Interviewer: The target is an alkylhydroperoxidase: MYLKTVSDDEATGELAEVYEAERSDMGAVMNATRSLSARPDLAAPVEALLHQLRDGFSLGLEAFRMITLVVAKNVPSSYCSHVYFRGLSRFTGREKALAIQKDHRSAGLSEREVAMLDYAEQIAVDASRIDETHIERLRGVGFSDLEIADIAYAASFRSFLSRYFDAVGATAEPEFLDADEAVRATLSVGKA

The starting design is a nanobody: QVQLQESGGGLVQAGGSLRLSCAASGTDLGGSRPGWYRQAPGKEREFVAAIMILGGTKYADSVKGRFTISRDNAKNTVYLQMNSLKPEDTAVYYCAVRYSRWFDSPRQIYWGQGTQVTVSS

Predicted complex (target, then binder):
Amino acid sequence: MYLKTVSDDEATGELAEVYEAERSDMGAVMNATRSLSARPDLAAPVEALLHQLRDGFSLGLEAFRMITLVVAKNVPSSYCSHVYFRGLSRFTGREKALAIQKDHRSAGLSEREVAMLDYAEQIAVDASRIDETHIERLRGVGFSDLEIADIAYAASFRSFLSRYFDAVGATAEPEFLDADEAVRATLSVGKA
Amino acid sequence: QVQLQESGGGLVQAGGSLRLSCAASGTDLGGSRPGWYRQAPGKEREFVAAIMILGGTKYADSVKGRFTISRDNAKNTVYLQMNSLKPEDTAVYYCAVRYSRWFDSPRQIYWGQGTQVTVSS
Repeated sequence: MYLKTVSDDEATGELAEVYEAERSDMGAVMNATRSLSARPDLAAPVEALLHQLRDGFSLGLEAFRMITLVVAKNVPSSYCSHVYFRGLSRFTGREKALAIQKDHRSAGLSEREVAMLDYAEQIAVDASRIDETHIERLRGVGFSDLEIADIAYAASFRSFLSRYFDAVGATAEPEFLDADEAVRATLSVGKA
Repeated sequence: QVQLQESGGGLVQAGGSLRLSCAASGTDLGGSRPGWYRQAPGKEREFVAAIMILGGTKYADSVKGRFTISRDNAKNTVYLQMNSLKPEDTAVYYCAVRYSRWFDSPRQIYWGQGTQVTVSS
């Protein structure tokens, strides 16, 4: 952590509620969450947005996790890659999650899933290159405008979080690092 | 699908020990909050112990100092070591897996089938 953050003892108001909810859920406050407290009044709104987007995600949690992992690779973010490899593995198993992270086009995904992840990847790399043809491709594989908006929100919001965490020096907790050294090396796509 | 299989239950004398095991499939326990609950006849299911995602453990007051929860991530298995067993510990013990709001949308608990522990006087 490069910046001063709010400790558990110092937290008040909505920030204290966020910290308590996360301790109850995780056993401690995540480094990512604590990093948001460098600007204390924004931690709760940022977490609320994440929860609303994820909980109401029109394409379901597995798709949300695929988008998250692909974006984390391409920002790049080692922290988010380590954390959300675990999140995706719950749905796909470890082997498929690694295949998606390595190259989602060669991971046995449907044409629809590949189109979704191509779009999310482009948002992470350079959203200025997106035009109407990208949207027509997504419609062509059956996505509604609401679903496309959700992909764009998920990809953009992960990009925001991943960049902020690295900018302020949040690092992955040891508990999120895979036991396999080769897997850890693969997921260390950015900062060590 | 998440599947949980308990083993290690049985009959034991008061003061004795048992070790329960729960093998998980369809999920990585490292990304979850595995734990144990128990239900005595005529009573509601109650919390016993859990391993938190970011480390640390939680125990019900009635078992602190006697029970130890642990896990083996390589075997995707969680354990409950039960020492100094009392007749009051007699119950069906259920393995449970809970996910963080950071990884999953709703707070969902997945349950095993249960294993009987009987502590005789």

How does it sit?

Designer: All structures and binding effects here are computed, not measured. Numbering runs sequentially along each chain, without an antibody scheme. The binder's CDR2 covers target M26 and F176, its CDR3 reaches from target D25 to R65 and V83, and D28 in CDR1 pairs with target R86.

Interviewer: What about binder changes R33H and S105K?

Designer: R33 in CDR1 grazes target S24 and D25; S105 in CDR3 hydrogen-bonds to target D55. Predicted binding is essentially unchanged, so the start remains the incumbent. H33 bonds to D25's backbone while K105 merely brushes L61, perhaps an even trade.

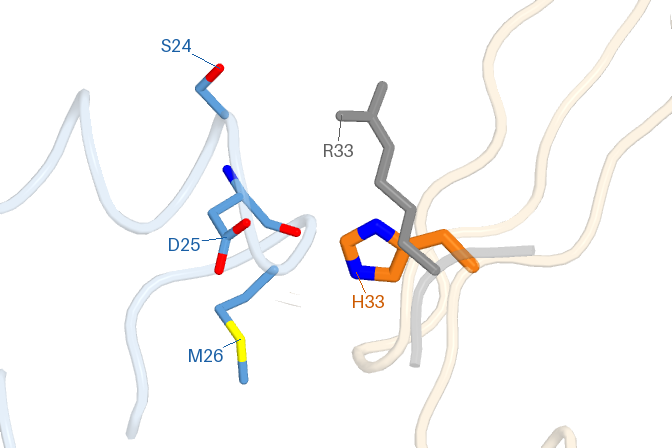
R33H near target S24, D25 and M26, with the old side chain gray, the new orange and the target blue. These views use one predicted model apiece and draw its polar contacts as dashes; the text counts only contacts that most of the models share.

Interviewer: And M52Y, W102L and F103Y?

Designer: M52 in CDR2 rests on target M26 and G27. In CDR3, W102 touches target E22, M30 and L50, and F103 touches V83 and F176. The mutant is predicted to bind better and becomes the incumbent. Y52 adds D25, L102 nestles among M26, M30, V83, Y84 and F176, and Y103 hydrogen-bonds to V83's backbone. Leucine may fit that hydrophobic patch better, though no change is isolated.

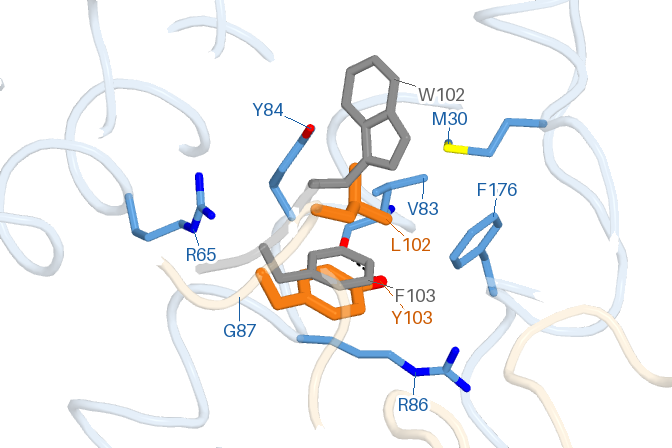
W102L and F103Y among target M30, V83, Y84 and F176.

Interviewer: Y52N, R101H and Y110A?

Designer: Y52 covers target D25 to G27. In CDR3, R101 salt-bridges to target D55 and Y110 hydrogen-bonds to R90. The calculation strongly disfavors this mutant. No reliable pose emerges; shortening three contacting side chains may remove too much.

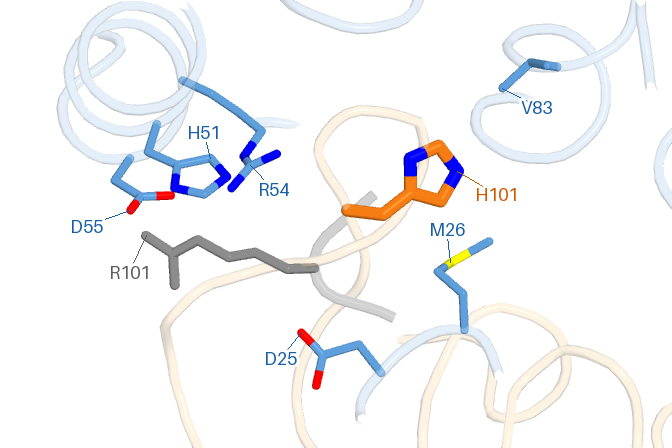
R101H near target H51, R54 and D55.

Interviewer: How about L29I with Y99E?

Designer: L29 in CDR1 has no stable contact; Y99 in CDR3 leans on target R90. The pair is predicted to be advantageous and is kept. I29 stays uninvolved, E99 skims D25 and R90, and binder I53 regains contact with M26. Negative charge near R90 may help, but the contacts explain little.

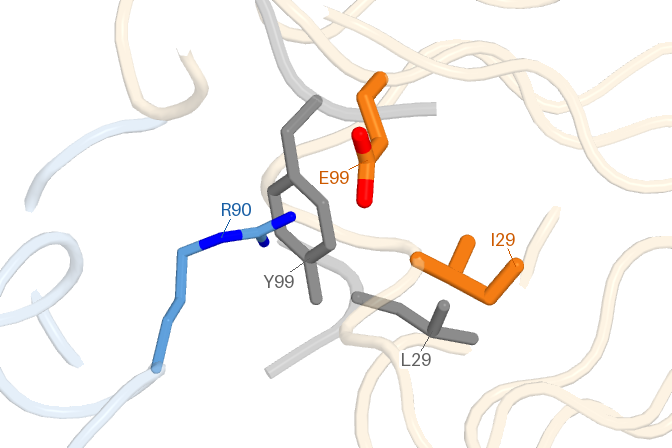
Y99E and L29I, shown with target R90.

Interviewer: S100I, Y103D and D104L, all in CDR3?

Designer: S100 hydrogen-bonds to target D25, Y103 lies against V83, R86, G87 and R90, and D104 salt-bridges to R90. Predicted binding is far worse, with no dependable pose. Losing two polar contacts while putting charge beside V83 could be responsible.

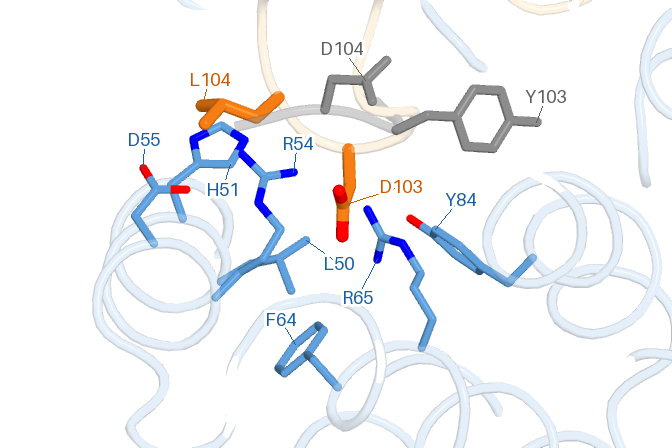
Y103D and D104L, laid onto the earlier design's pose, near target R54, R65 and Y84.

Interviewer: What of D104S and Q108P?

Designer: D104 has that bridge to target R90; Q108, also in CDR3, lacks a lasting contact. The calculation favors this mutant, our new incumbent. S104 only grazes R54, L61 and R65, so the bridge appears dispensable. P108 makes no steady contact but might stiffen the loop.

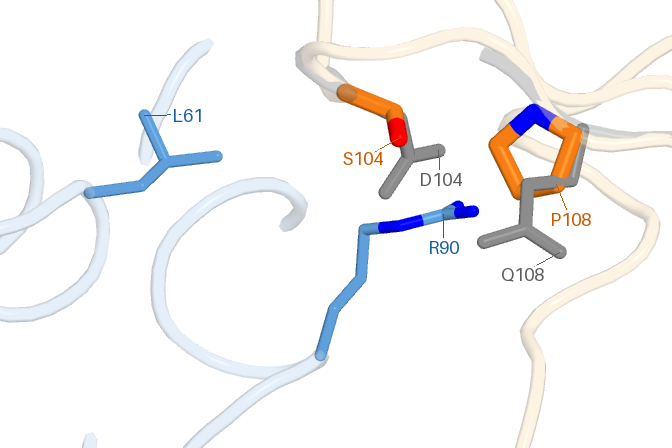
D104S and Q108P with target L61 and R90.

Interviewer: G55K with Y103L?

Designer: G55 in CDR2 brushes target E175, while Y103 bonds to V83's backbone and packs broadly around it. The pair is predicted to be severely damaging. K55 scarcely reaches G27 and E175, and L103 retains only G87. Losing tyrosine's ring and hydroxyl is a plausible cause.

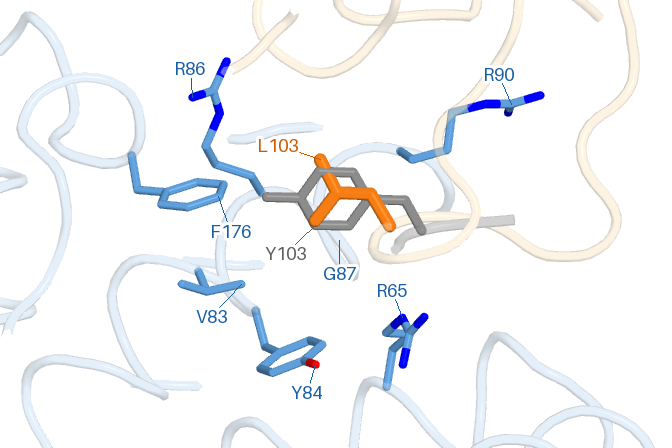
Y103L beside target V83, R86, G87 and R90.

Interviewer: G30L, S32Y and Y52H?

Designer: In CDR1, G30's backbone bonds to target R86 and S32 has no regular partner; Y52 covers D25 to G27. This mutant is predicted to bind much worse. L30 and Y32 pack on R86 and R90, but G30's bond disappears and H52 loses D25. Added bulk may displace CDR1.

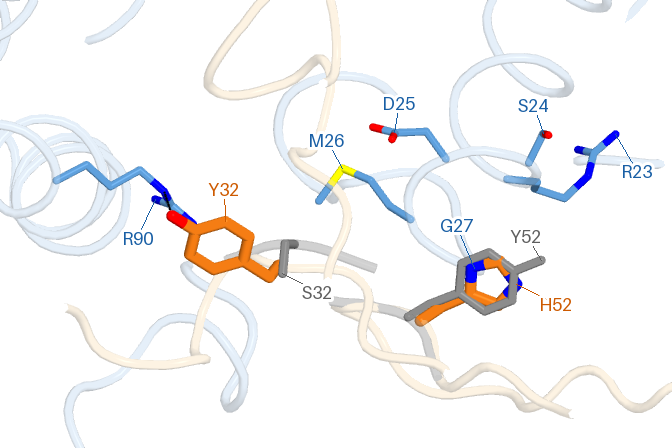
Y52H and S32Y with target D25, M26, G27 and R90.

Interviewer: Take Y52W, L102S and S104Y.

Designer: Y52 lies over target M26, L102 fills the hydrophobic patch, and S104 lightly touches R54, L61 and R65. They are heavily disfavored by the calculation, which finds no convincing pose. Small, polar serine probably leaves the patch unfilled, though either larger ring could contribute.

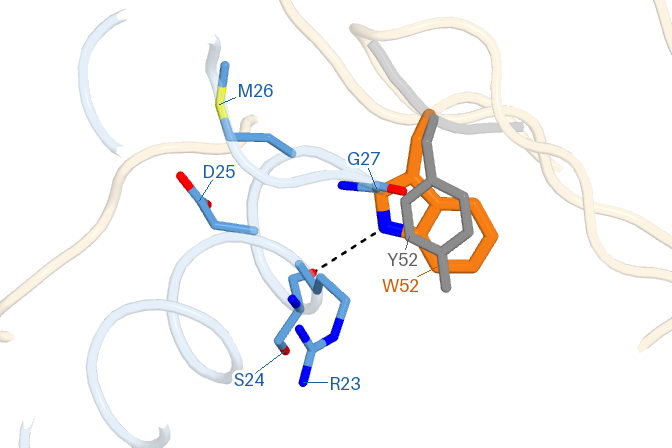
Y52W near target D25, M26 and G27.

Interviewer: R33D, Y52R and E99F?

Designer: Here R33 bonds to target S24's backbone, Y52 covers D25 to G27, and E99 salt-bridges to R90. The mutant is predicted to be very damaging. R52 picks up the S24 bond, but D33 sits near negative D25 and F99 trades the bridge for packing. Poorer charge matching seems likely.

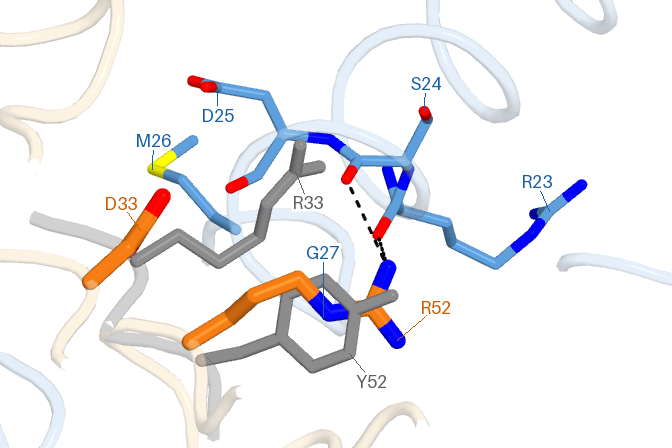
Y52R and R33D near target S24, D25 and M26.

Interviewer: Y52N with L102V?

Designer: Both original residues touch target M26, with L102 also reaching M30, V83, Y84 and F176. Binding is predicted to be far worse, and the pose is uncertain. Valine remains hydrophobic but may be too short, while asparagine offers less surface than tyrosine.

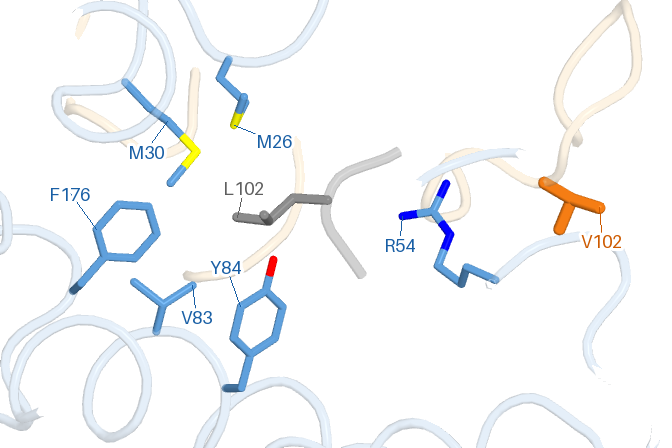
L102V, laid onto the earlier design's pose, among target M26, M30, V83 and F176.

Interviewer: R98K and S105P?

Designer: R98 in CDR3 has no consistent contact; S105 bonds to target D55. This pair is favored by the calculation and carried forward. K98 stays uninvolved, P105 packs on L61, and the backbones of binder Y103 and S104 gain bonds to target R65 and R54. Proline may hold the loop in a suitable shape, offsetting a few lost contacts.

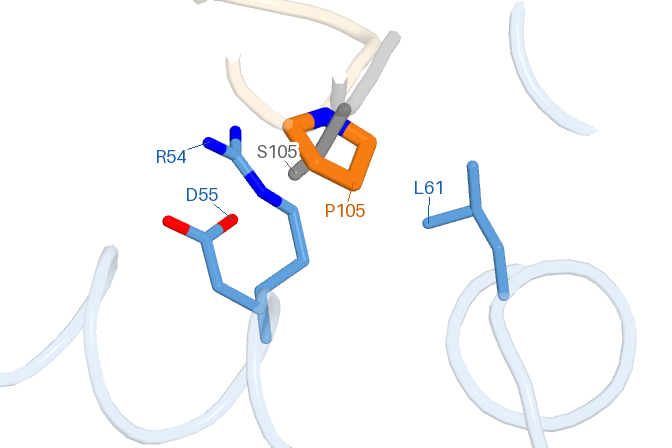
S105P beside target R54, D55 and L61.

Interviewer: D28I and Y103I?

Designer: D28 salt-bridges to target R86; Y103 bonds to R65 and V83 and packs on V83, Y84, R86 and G87. The calculation disfavors the mutant by a wide margin. Both isoleucines touch R86 and R90, but their packing presumably cannot replace the bridge and hydrogen bonds.

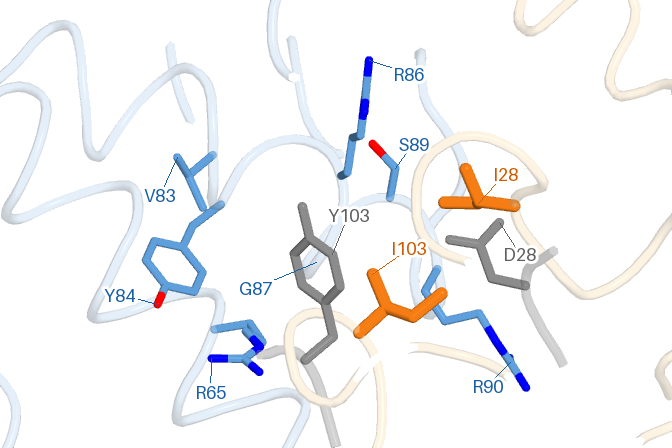
Y103I and D28I with target V83, R86 and R90.

Interviewer: Y52N with L54A?

Designer: Y52 rests on target M26 and G27. L54 in CDR2 bonds backbone to backbone with M26 and contacts A28, M30, E173 and F176. Much worse binding is predicted, without a trustworthy pose. Shrinking both probably uncovers M26. Every mutant carrying Y52N loses its pose, but that change never comes alone.

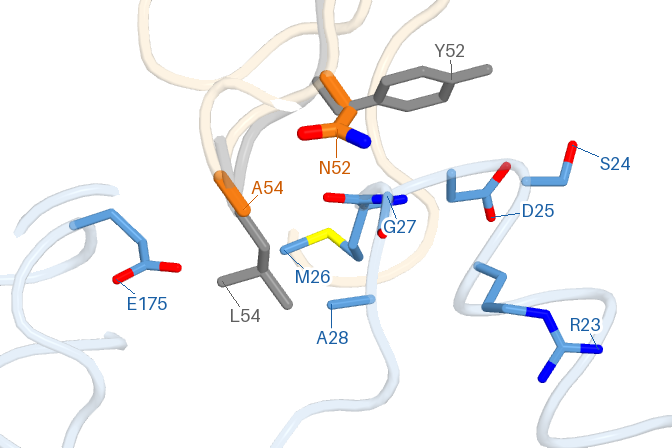
L54A and Y52N near target M26, G27 and A28.

Interviewer: E99L and P106V?

Designer: These CDR3 residues now just graze target D25 and D55, respectively. Replacing them is predicted to be highly damaging. L99 skims D25 and R90, V106 has no stable contact, and binder S104 loses its bond to R54. Lost charge or loop rigidity might matter; the contacts hardly explain so large a drop.

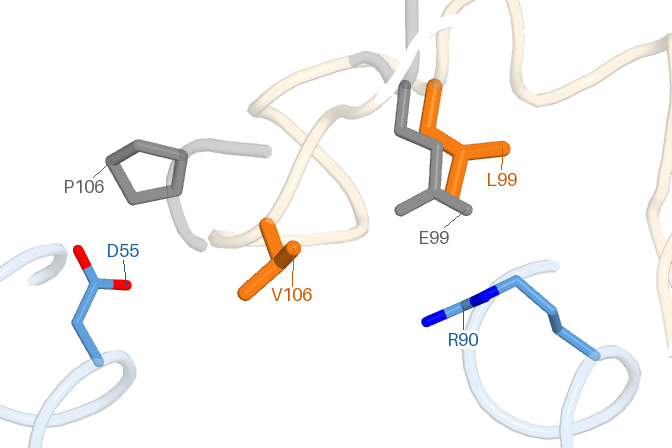
E99L and P106V with target D55 and R90.

Interviewer: L54Y and L102Y?

Designer: Both leucines pack against target M26, M30 and F176. The mutant is strongly disfavored by the calculation and has no settled pose. Two tyrosines may overcrowd that shared patch.

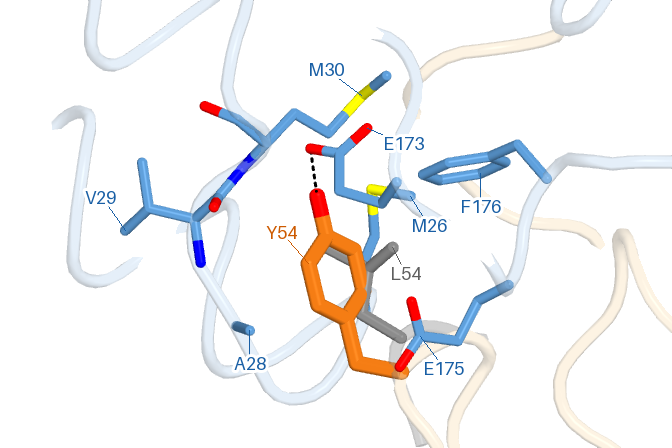
L54Y near target M26, M30, E173 and F176.

Interviewer: D28Q and S104Y?

Designer: D28 pairs with target R86, and S104's backbone bonds to R54. This mutant is predicted to bind worse. Y104 keeps that bond and adds contacts with L61 and R90, but neutral Q28 loses the salt bridge, which may outweigh them.

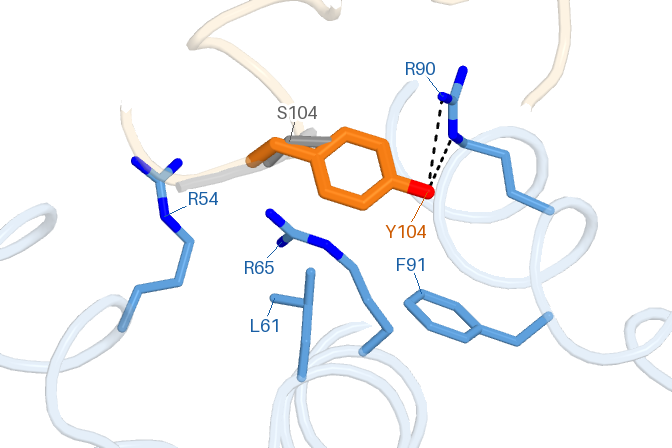
S104Y with target R54, L61 and R90.

Interviewer: Which design comes out best overall?

Designer: The one carrying M52Y, W102L, F103Y, L29I, Y99E, D104S, Q108P, R98K and S105P. It has a confident modelled interface and is predicted to bind far better than the start: QVQLQESGGGLVQAGGSLRLSCAASGTDIGGSRPGWYRQAPGKEREFVAAIYILGGTKYADSVKGRFTISRDNAKNTVYLQMNSLKPEDTAVYYCAVKESRLYSPPRPIYWGQGTQVTVSS

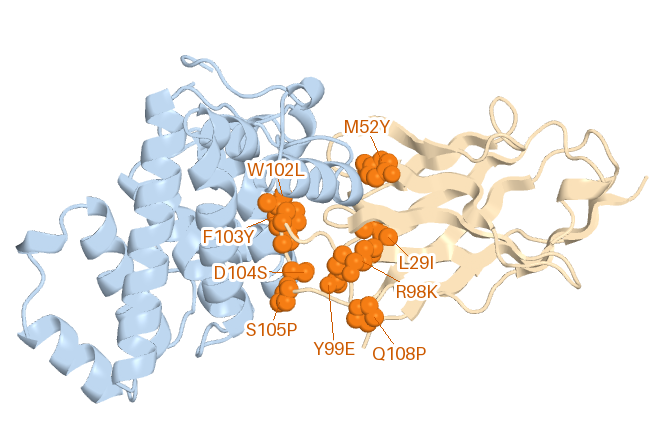
The final complex, target pale blue and binder pale orange, with side chains that differ from the start as orange spheres.

Interviewer: So what does this target want?

Designer: The predictions favor leucines at binder positions 54 and 102 against target M26, M30 and F176, with tyrosine at 52 over M26 and G27. They favor tyrosine at 103, packing on V83 and bonding to its backbone, and an acid at 28 facing R86. Binder S100 and R101 supply hydrogen bonds to target D25 and H51, while a small residue at 104 and proline at 105 suit the surface by R54 and L61.

They disfavor mutants that shrink or enlarge those leucines, strip the ring from 52 or 103, neutralize 28, or place an acid beside target D25 at 33. Since the changes come in groups, each single-position preference remains an inference.